Mutating an Antibody Against a Bacterial Cupin Domain

The starting design is an antibody Fv, made of heavy-chain (HC) and light-chain (LC) variable domains, set against the loops and strands of a bacterial ChrR-like cupin domain-containing protein. The structures and binding effects described here are computed, not measured.

Target sequence: MSEQSFIDPGTVDWAVLDALPGVSLLPLAEPVGGGSIHRARLAAGTTIPAHTHPADEFVLVLSGKLETGGRPCQAGTFWRVPAGVRQGPHVALDAVELLTVRLGPMGEFEAS

Starting design: VH: QVQLQESGPGLVAPSQSLSITCTVSGFSLTDYIVNWVRQPPGKGLEWLGMIKYDGETSYNSALKSRLSISKDNSKSQVFLKMNSLHTDDTARYYCARLKFTYLDYWGQGTTLTVSS VL: DIVLTQSPASLSASVGETVTITCRASGNLFDFLAWYQQKQGKSPQLLVYYASNLADGVPSRFSGSGSGTQYSLKINSLQPDDFGSYYCQHSENNRATFGGGTKLEIK

Folding the sequences together gives this model.
């Protein structure tokens, strides 16, 4: 039986993605049924290439301003990407933090 | 086609230095990170280090004092140097290309034997 | 630093059987887990990336699964060509880490 579990983000190390400069991830929860629940931190000017997941993904902008597929977004903006639908590129206009919930496998990134 | 090819000395005496060259084709070293990995006979894979797009390097902490990785982008070559060799450094040495978080292409490897 | 623990360290199985190899991580990998196949005397070759994506040319009898800290590689209908060693791998924070490997022997 699973119990209520907690992660205090201030006590957990960020994972820096070396091949995506400016991107780091903070785990928040163990996935249930696969996927990932995490915060993403993007340094100003960072670009995440366009990509597709074979599962639904939900994103909440926690802070900062970014563009996704050219659409401006700011803190409080929420978006859903249905499985198989292309998203991005995501461009951080300043320092950005996101909450991301992906309900399945990672999928593919486009070449930059 | 993407290819990586290691070349090295084969046999080296203890206390000497190793120098191995990884020659790449089908991609630019300014676009990809290259990793070095070794495998002692009958054992698992051991990561040695990487060199990033801009020439920044990082190393296996246990071997850092003896390792040096560099590259020449115009010649499409990455270099691994290891000082103060010991018989435990006997292994097959690989270079491999990092795509995001995984090593999508590997060289065939070159064997180093450290023996008196 | 992330540590990857593979199990079993070695495995014998018959042609036609289904086998599963596991990789446990000391921290969340965000599905950034790759599997490599290394046949005797050859270099490793990418088999699976992002936990479940098959590399080009890999037969569909291979499948990867898992998330968070727990990952598996499954080989259905084991063939003679599948024997060799299998490694999981992750890269973050200026470091790549390999699991200890699983040697698969065909009976």
């Amino acid at each position: 039986m699973s119990e209520q579990s907690f992660i205090d983000p201030g006590t957990v190390d960020w994972a820096v993605l070396d091949a995506l400069p400016g991107v780091s991830l903070l785990p928040l929860a163990e996935p249930v049924g696969g996927g990932s629940i995490h915060r993403a931190r993007l340094a100003a000017g960072t670009t995440i290439p366009a990509h597709t997941h074979p599962a639904d993904e939900f994103v909440l902008v926690l802070s900062g301003k970014l563009e996704t597929g050219g659409r401006p977004c700011q803190a409080g903006t929420f978006w859903r990407v249905p499985a198989g639908v292309r998203q991005g590129p995501h461009v951080a206009l300043d320092a950005v933090e996101l909450l991301t919930v992906r309900l399945g496998p990672m999928g593919e990134f486009e070449a930059s | 086609q993407v290819q990586l090819q290691e070349s090295g000395p084969g046999l080296v005496a203890p206390s000497q230095s190793l120098s191995i060259t990884c020659t790449v084709s089908g991609f630019s070293l300014t676009d990809y990170i290259v990793n070095w990995v070794r495998q002692p006979p009958g054992k698992g894979l051991e990561w040695l280090g990487m060199i990033k797009y801009d020439g920044e390097t990082s190393y296996n902490s246990a071997l850092k004092s003896r390792l040096s990785i560099s590259k020449d982008n115009s010649k499409s070559q990455v270099f691994l140097k290891m000082n103060s060799l010991h018989t435990d450094d006997t292994a097959r040495y690989y270079c491999a290309r990092l795509k995001f978080t995984y090593l999508d292409y590997w060289g065939q490897g070159t064997t180093l034997t450290v023996s008196s | 630093d992330i540590v990857l623990t593979q199990s079993p360290a070695s495995l014998s199985a018959s042609v036609g059987e289904t086998v599963t190899i596991t990789c446990r991580a000391s921290g969340n990998l965000f599905d950034f887990l790759a599997w490599y196949q290394q046949k005797q005397g050859k270099s490793p070759q990418l088999l699976v990336y992002y936990a479940s994506n098959l590399a080009d040319g890999v037969p569909s009898r291979f499948s990867g699964s898992g998330s968070g800290t727990q990952y598996s590689l499954k080989i259905n209908s084991l063939q003679p060509d599948d024997f060799g060693s299998y490694y999981c791998q992750h890269s973050e924070n200026n470091r790549a880490t390999f699991g200890g490997g699983t040697k698969l022997e065909i009976k």

Numbering runs sequentially along each chain, and residues without an HC or LC prefix belong to the target. HC Ile33, HC Lys52, HC Tyr53, LC Asn93 and LC Asn94 gather around the loop carrying Asp18, while HC Phe100 touches Leu20 and Phe109. LC Phe30 lies across the strand from Leu25 to Pro27, LC Asp31 pairs with Arg102, and LC Tyr49, LC Tyr50 and LC Asn53 meet the loop from Met106 to Phe109. Each mutant is made from the running best, initially this design, and compared with it.

The predicted effect of LC Asp31Glu is, in a word, unfavorable. The aspartate forms a salt bridge with Arg102. Glutamate keeps the charge but adds a methylene, which may spoil the spacing, although the mutant cannot be placed reliably enough to tell.

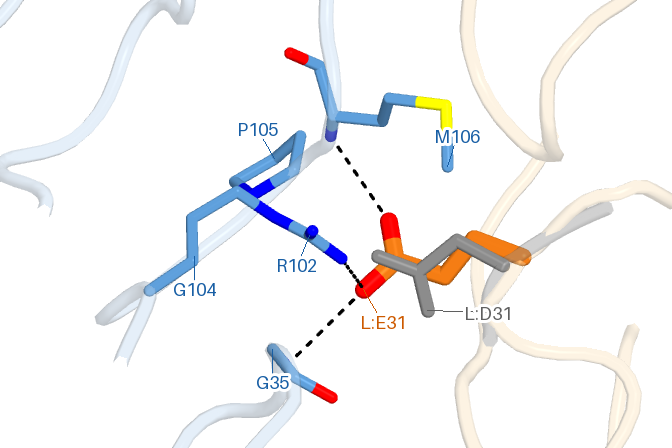
LC Asp31Glu beside target Arg102 and Met106, with the old side chain gray, the new one orange and target residues blue. Here and below, any dashes link polar atoms that lie close in one sampled model; a bond that most other predictions lack is treated as absent in the text.

LC Glu92Gln is expected to come out behind the running best. Both side chains rest against Ala15, but neighboring LC Asn93 loses its packing against Val16. Removing the charge may shift this loop a little.

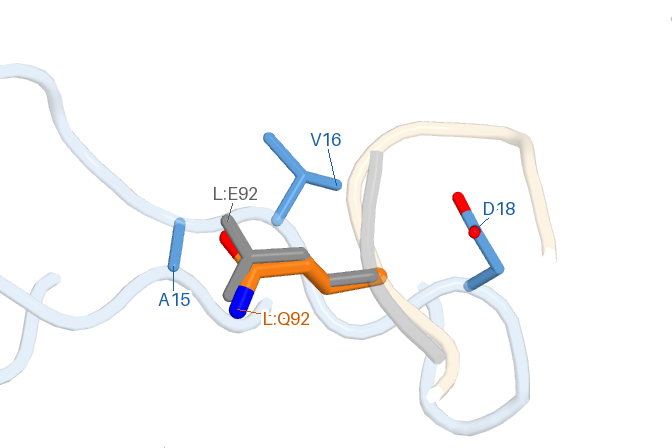
LC Glu92Gln with target Ala15, Val16 and Asp18.

Swapping in LC Asn53Ser leaves a much weaker predicted binder. The asparagine hydrogen-bonds to the backbone of Gly107. The mutant's placement is uncertain, but serine may be too short to reach that partner.

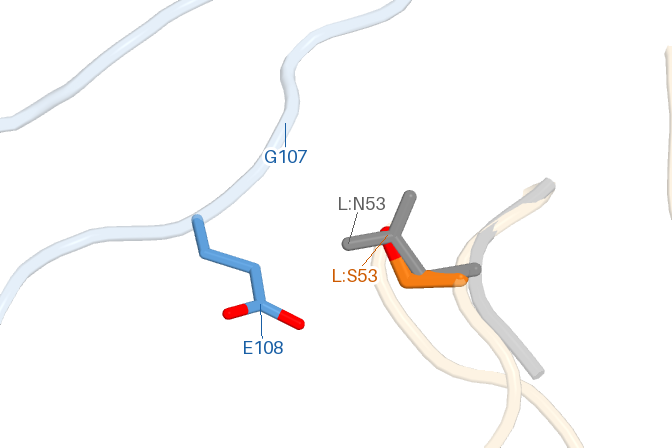
LC Asn53Ser with target Gly107 and Glu108.

With LC Asn93Tyr, the modelled interaction loses a great deal of strength. The asparagine nestles against Ala15 and Val16, hydrogen-bonds to the Val16 backbone, and uses its own main chain to bond with Val16 and Asp18. No dependable binding geometry emerges for tyrosine, whose ring plausibly cannot fit so close to the target's backbone.

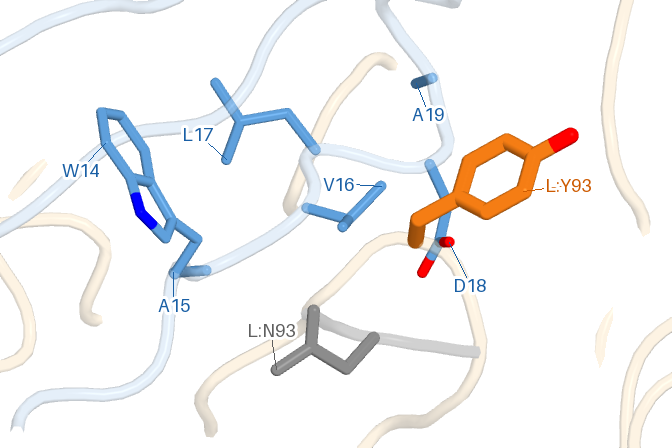
LC Asn93Tyr, laid onto the earlier design's pose, with target residues Trp14 through Ala19.

HC Ile33Leu is predicted to undermine the interaction. Isoleucine sits against Asp18, and the leucine mutant has no clear docking position. Since the two residues are isomers, shape probably matters here beyond hydrophobicity.

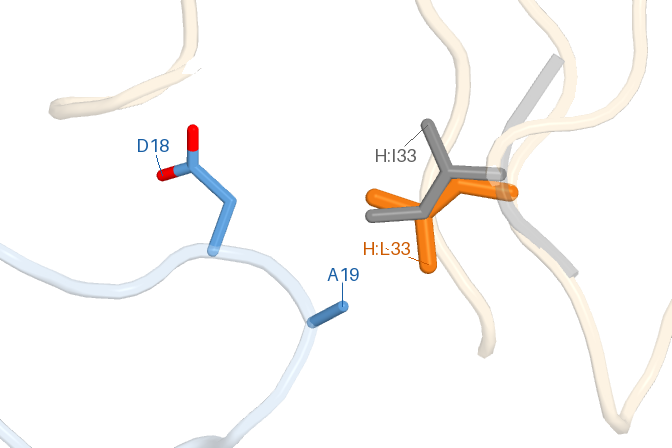
HC Ile33Leu with target Asp18 and Ala19.

For LC Ser91Asn, the prediction reads as a probable loss of affinity. Serine and asparagine both merely graze Asp18, so the contacts do not explain the loss.

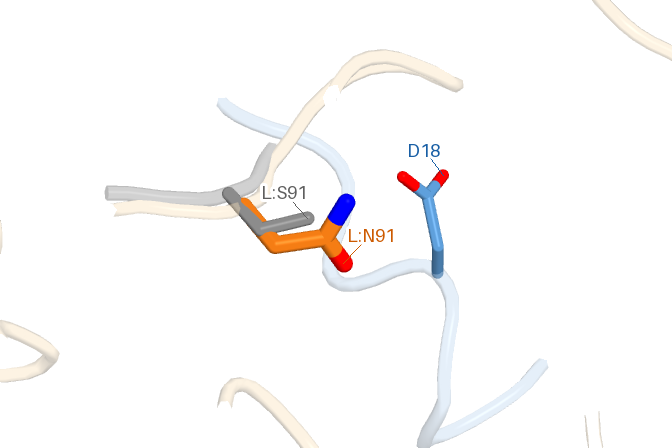
LC Ser91Asn with target Asp18.

In a word, the computed effect of HC Phe100Ile is favorable. Phenylalanine touches Leu20 and Phe109, whereas isoleucine touches only Leu20. A compact aliphatic side chain may fit this hydrophobic spot more comfortably, even with less reach. The mutant becomes the running best.

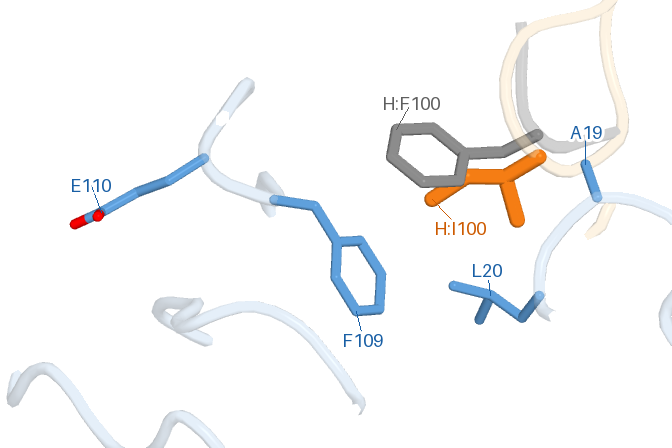
HC Phe100Ile with target Ala19, Leu20 and Phe109.

Tried on this new background, LC Asp31Glu should fall far behind the running best, by prediction. Glutamate keeps the Arg102 salt bridge, touches Pro105 and hydrogen-bonds to the Met106 backbone, while LC Asn93 loses contact with Ala15. The longer side chain may gain its local contacts by displacing the binder elsewhere.

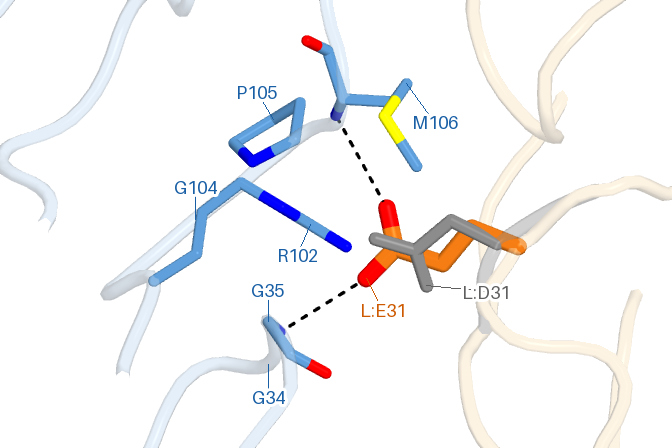
LC Asp31Glu with target Arg102, Pro105 and Met106.

Introducing LC Phe32Leu is expected to leave a weaker binder. The phenyl ring spans Leu17 and Met106, which lie in separate loops, but leucine reaches only Met106. Bridging these nonpolar residues seems to take a large side chain.

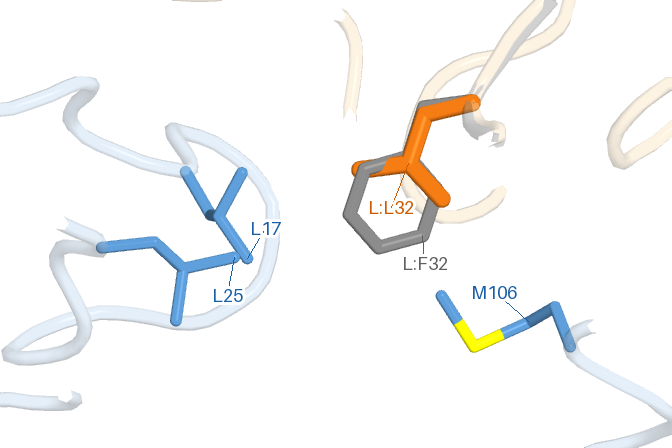
LC Phe32Leu with target Leu17, Leu25 and Met106.

The HC Ile33His mutant loses predicted binding strength. Histidine makes no lasting contact in place of isoleucine's with Asp18. HC Lys52 also loses its packing and salt bridge with Asp18, and HC Tyr53 its hydrogen bond to the Ala19 backbone. New contacts from HC Ile100 to Ala19 and from LC Asp31 to Met106 apparently do not compensate.

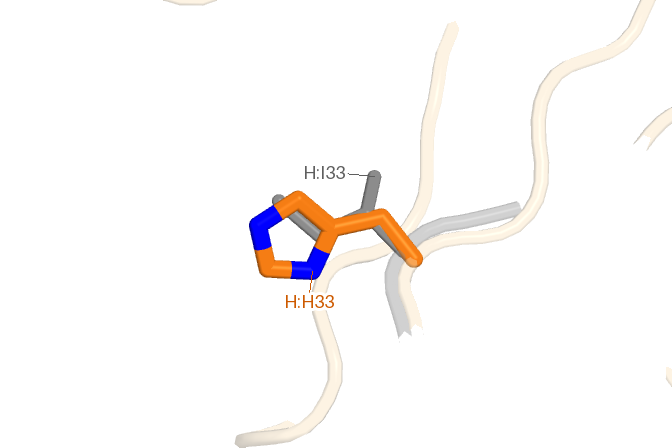
HC Ile33His, with the old binder laid onto the new pose and no target residue near enough to be drawn.

LC Phe30Met reinforces the modelled interaction. Methionine keeps the ring's contacts with Leu25, Pro27 and His38 and gives up Ala15 and Leu26. Meanwhile LC Phe32 reaches Leu25, LC Asn53 settles against Gly107, and LC Asn93 hydrogen-bonds to the Trp14 backbone. A slimmer, flexible side chain may let the whole light chain seat more closely. The mutation joins HC Phe100Ile in the running best.

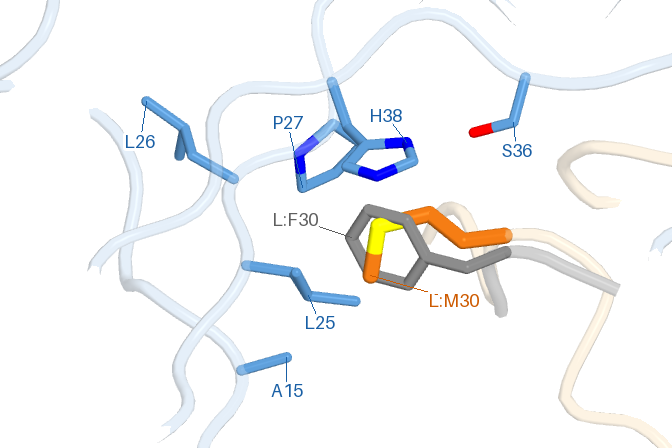
LC Phe30Met with target Leu25, Leu26, Pro27 and His38.

Repeated at this stage, LC Glu92Gln reads as a probable gain in computed affinity. Glutamine again touches Ala15 as glutamate does, but this time LC Asn93 loses nothing. The contacts show no clear source for the gain, and the reversal suggests that the effect depends on the mutations already present. It is carried forward.

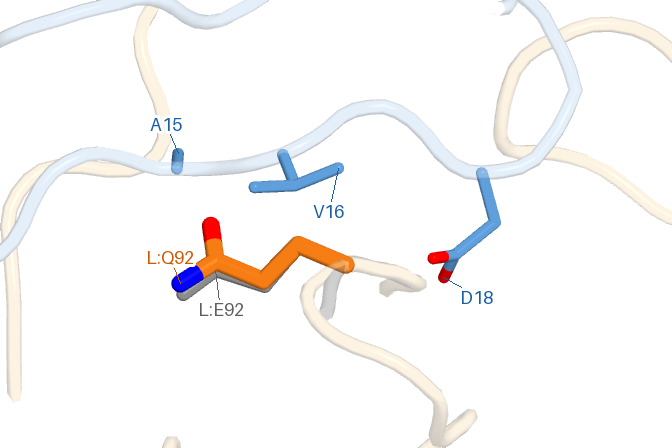
LC Glu92Gln with target Ala15, Val16 and Asp18.

The prediction for HC Ile33Thr can be summed up as much worse. Isoleucine now touches both Asp18 and Ala19, and threonine holds neither steadily. The HC Lys52 salt bridge and the HC Tyr53 contacts with Ala19 disappear, although LC Asn94 moves against Asp18. Taken with leucine and histidine, this suggests that isoleucine's combination of shape and nonpolar bulk positions the loop for its neighbors.

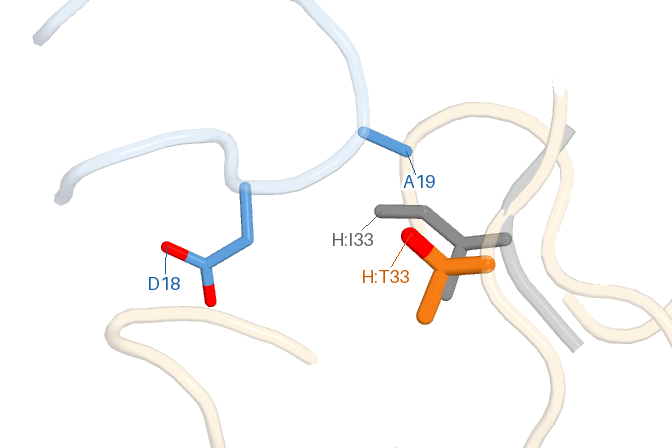
HC Ile33Thr with target Asp18 and Ala19.

LC Ser91Asp is expected to come out about level with the running best. Where serine only brushes Asp18, aspartate presses against it and brings like charges together, and LC Asn93 loses its main-chain bond to Asp18. Added packing might offset these costs, but the contacts leave unclear why aspartate is tolerated when asparagine was not. Serine stays.

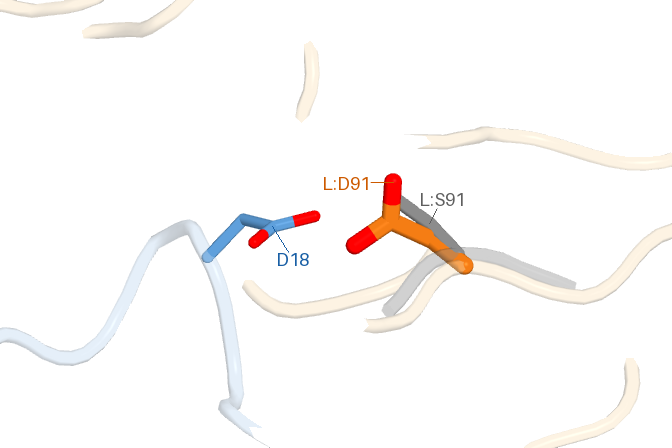
LC Ser91Asp with target Asp18.

Swapping in HC Tyr53Ala leaves a roughly equal predicted binder. Tyrosine hydrogen-bonds to the Ala19 backbone and lies against Ala19 and Pro21, while alanine makes no persistent contact. These interactions therefore seem to contribute little, which points to the Asp18 contacts as the more important loss in the histidine and threonine mutants of HC Ile33. The running best is unchanged.

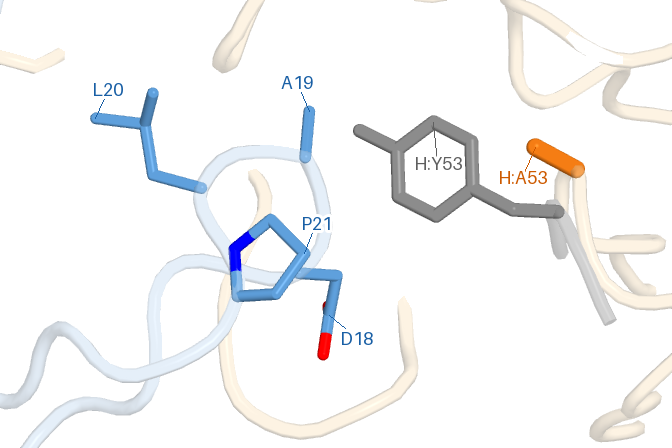
HC Tyr53Ala with target Ala19 and Pro21.

The LC Phe32Trp mutant keeps about the same modelled strength. Both rings contact Leu17, Leu25 and Met106. Phenylalanine appears already large enough to span the patch, and it is retained.

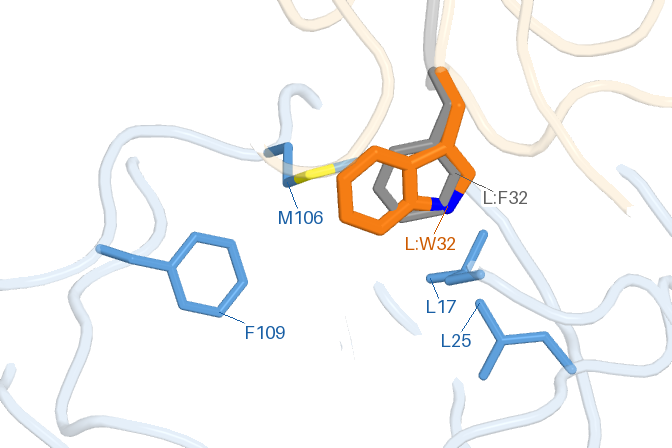
LC Phe32Trp with target Leu17, Leu25 and Met106.

LC Asp31Arg is predicted to undermine the interaction severely. Arginine abandons Arg102 for a salt bridge with Glu30 and a contact with Gly34. LC Tyr50 shifts from Phe109 toward Arg102 and Pro105, and HC Met50 meets Asp18, but LC Asn53 loses its bond to Gly107 and HC Ile33 leaves Ala19. As with glutamate, a longer side chain seems to disturb the wider fit, here also setting a positive charge near Arg102.

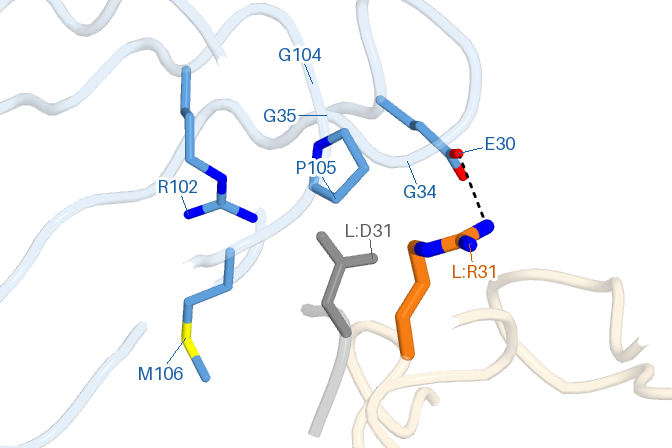
LC Asp31Arg with target Glu30, Gly34 and Arg102.

The best design overall is HC Phe100Ile + LC Phe30Met + LC Glu92Gln. It is predicted to bind far better than the starting design, and its interface is modelled with confidence.

Final design: VH: QVQLQESGPGLVAPSQSLSITCTVSGFSLTDYIVNWVRQPPGKGLEWLGMIKYDGETSYNSALKSRLSISKDNSKSQVFLKMNSLHTDDTARYYCARLKITYLDYWGQGTTLTVSS VL: DIVLTQSPASLSASVGETVTITCRASGNLMDFLAWYQQKQGKSPQLLVYYASNLADGVPSRFSGSGSGTQYSLKINSLQPDDFGSYYCQHSQNNRATFGGGTKLEIK

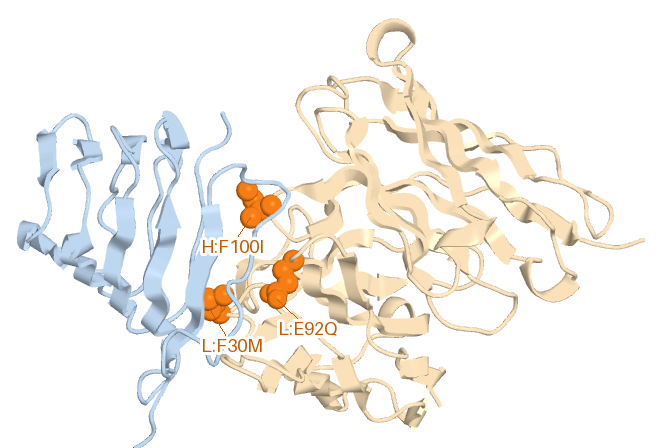
The final complex, with the target pale blue, the binder pale orange and the side chains that differ from the start as orange spheres.

Against this target, the predictions favor moderately sized, non-aromatic hydrophobic residues at two sites: isoleucine at HC 100 against Leu20, and methionine at LC 30 against Leu25, Pro27 and His38. LC 32 instead calls for an aromatic ring to span Leu17, Leu25 and Met106. Glutamine at LC 92 helps only in the design already carrying both hydrophobic changes, while HC 53 can lose its ring and LC 91 gains nothing from the replacements tried.

The positions that appear to anchor the modelled interface are more exacting. They favor a short acid at LC 31 for Arg102, asparagine at LC 53 for the Gly107 backbone, asparagine at LC 93 for the backbone around Val16, and isoleucine at HC 33 beside the salt bridge from HC Lys52 to Asp18. The changes to avoid are lengthening or reversing the charged side chain at LC 31, shrinking LC 32 or LC 53, putting a bulky ring at LC 93, and replacing HC Ile33 even with its close relatives.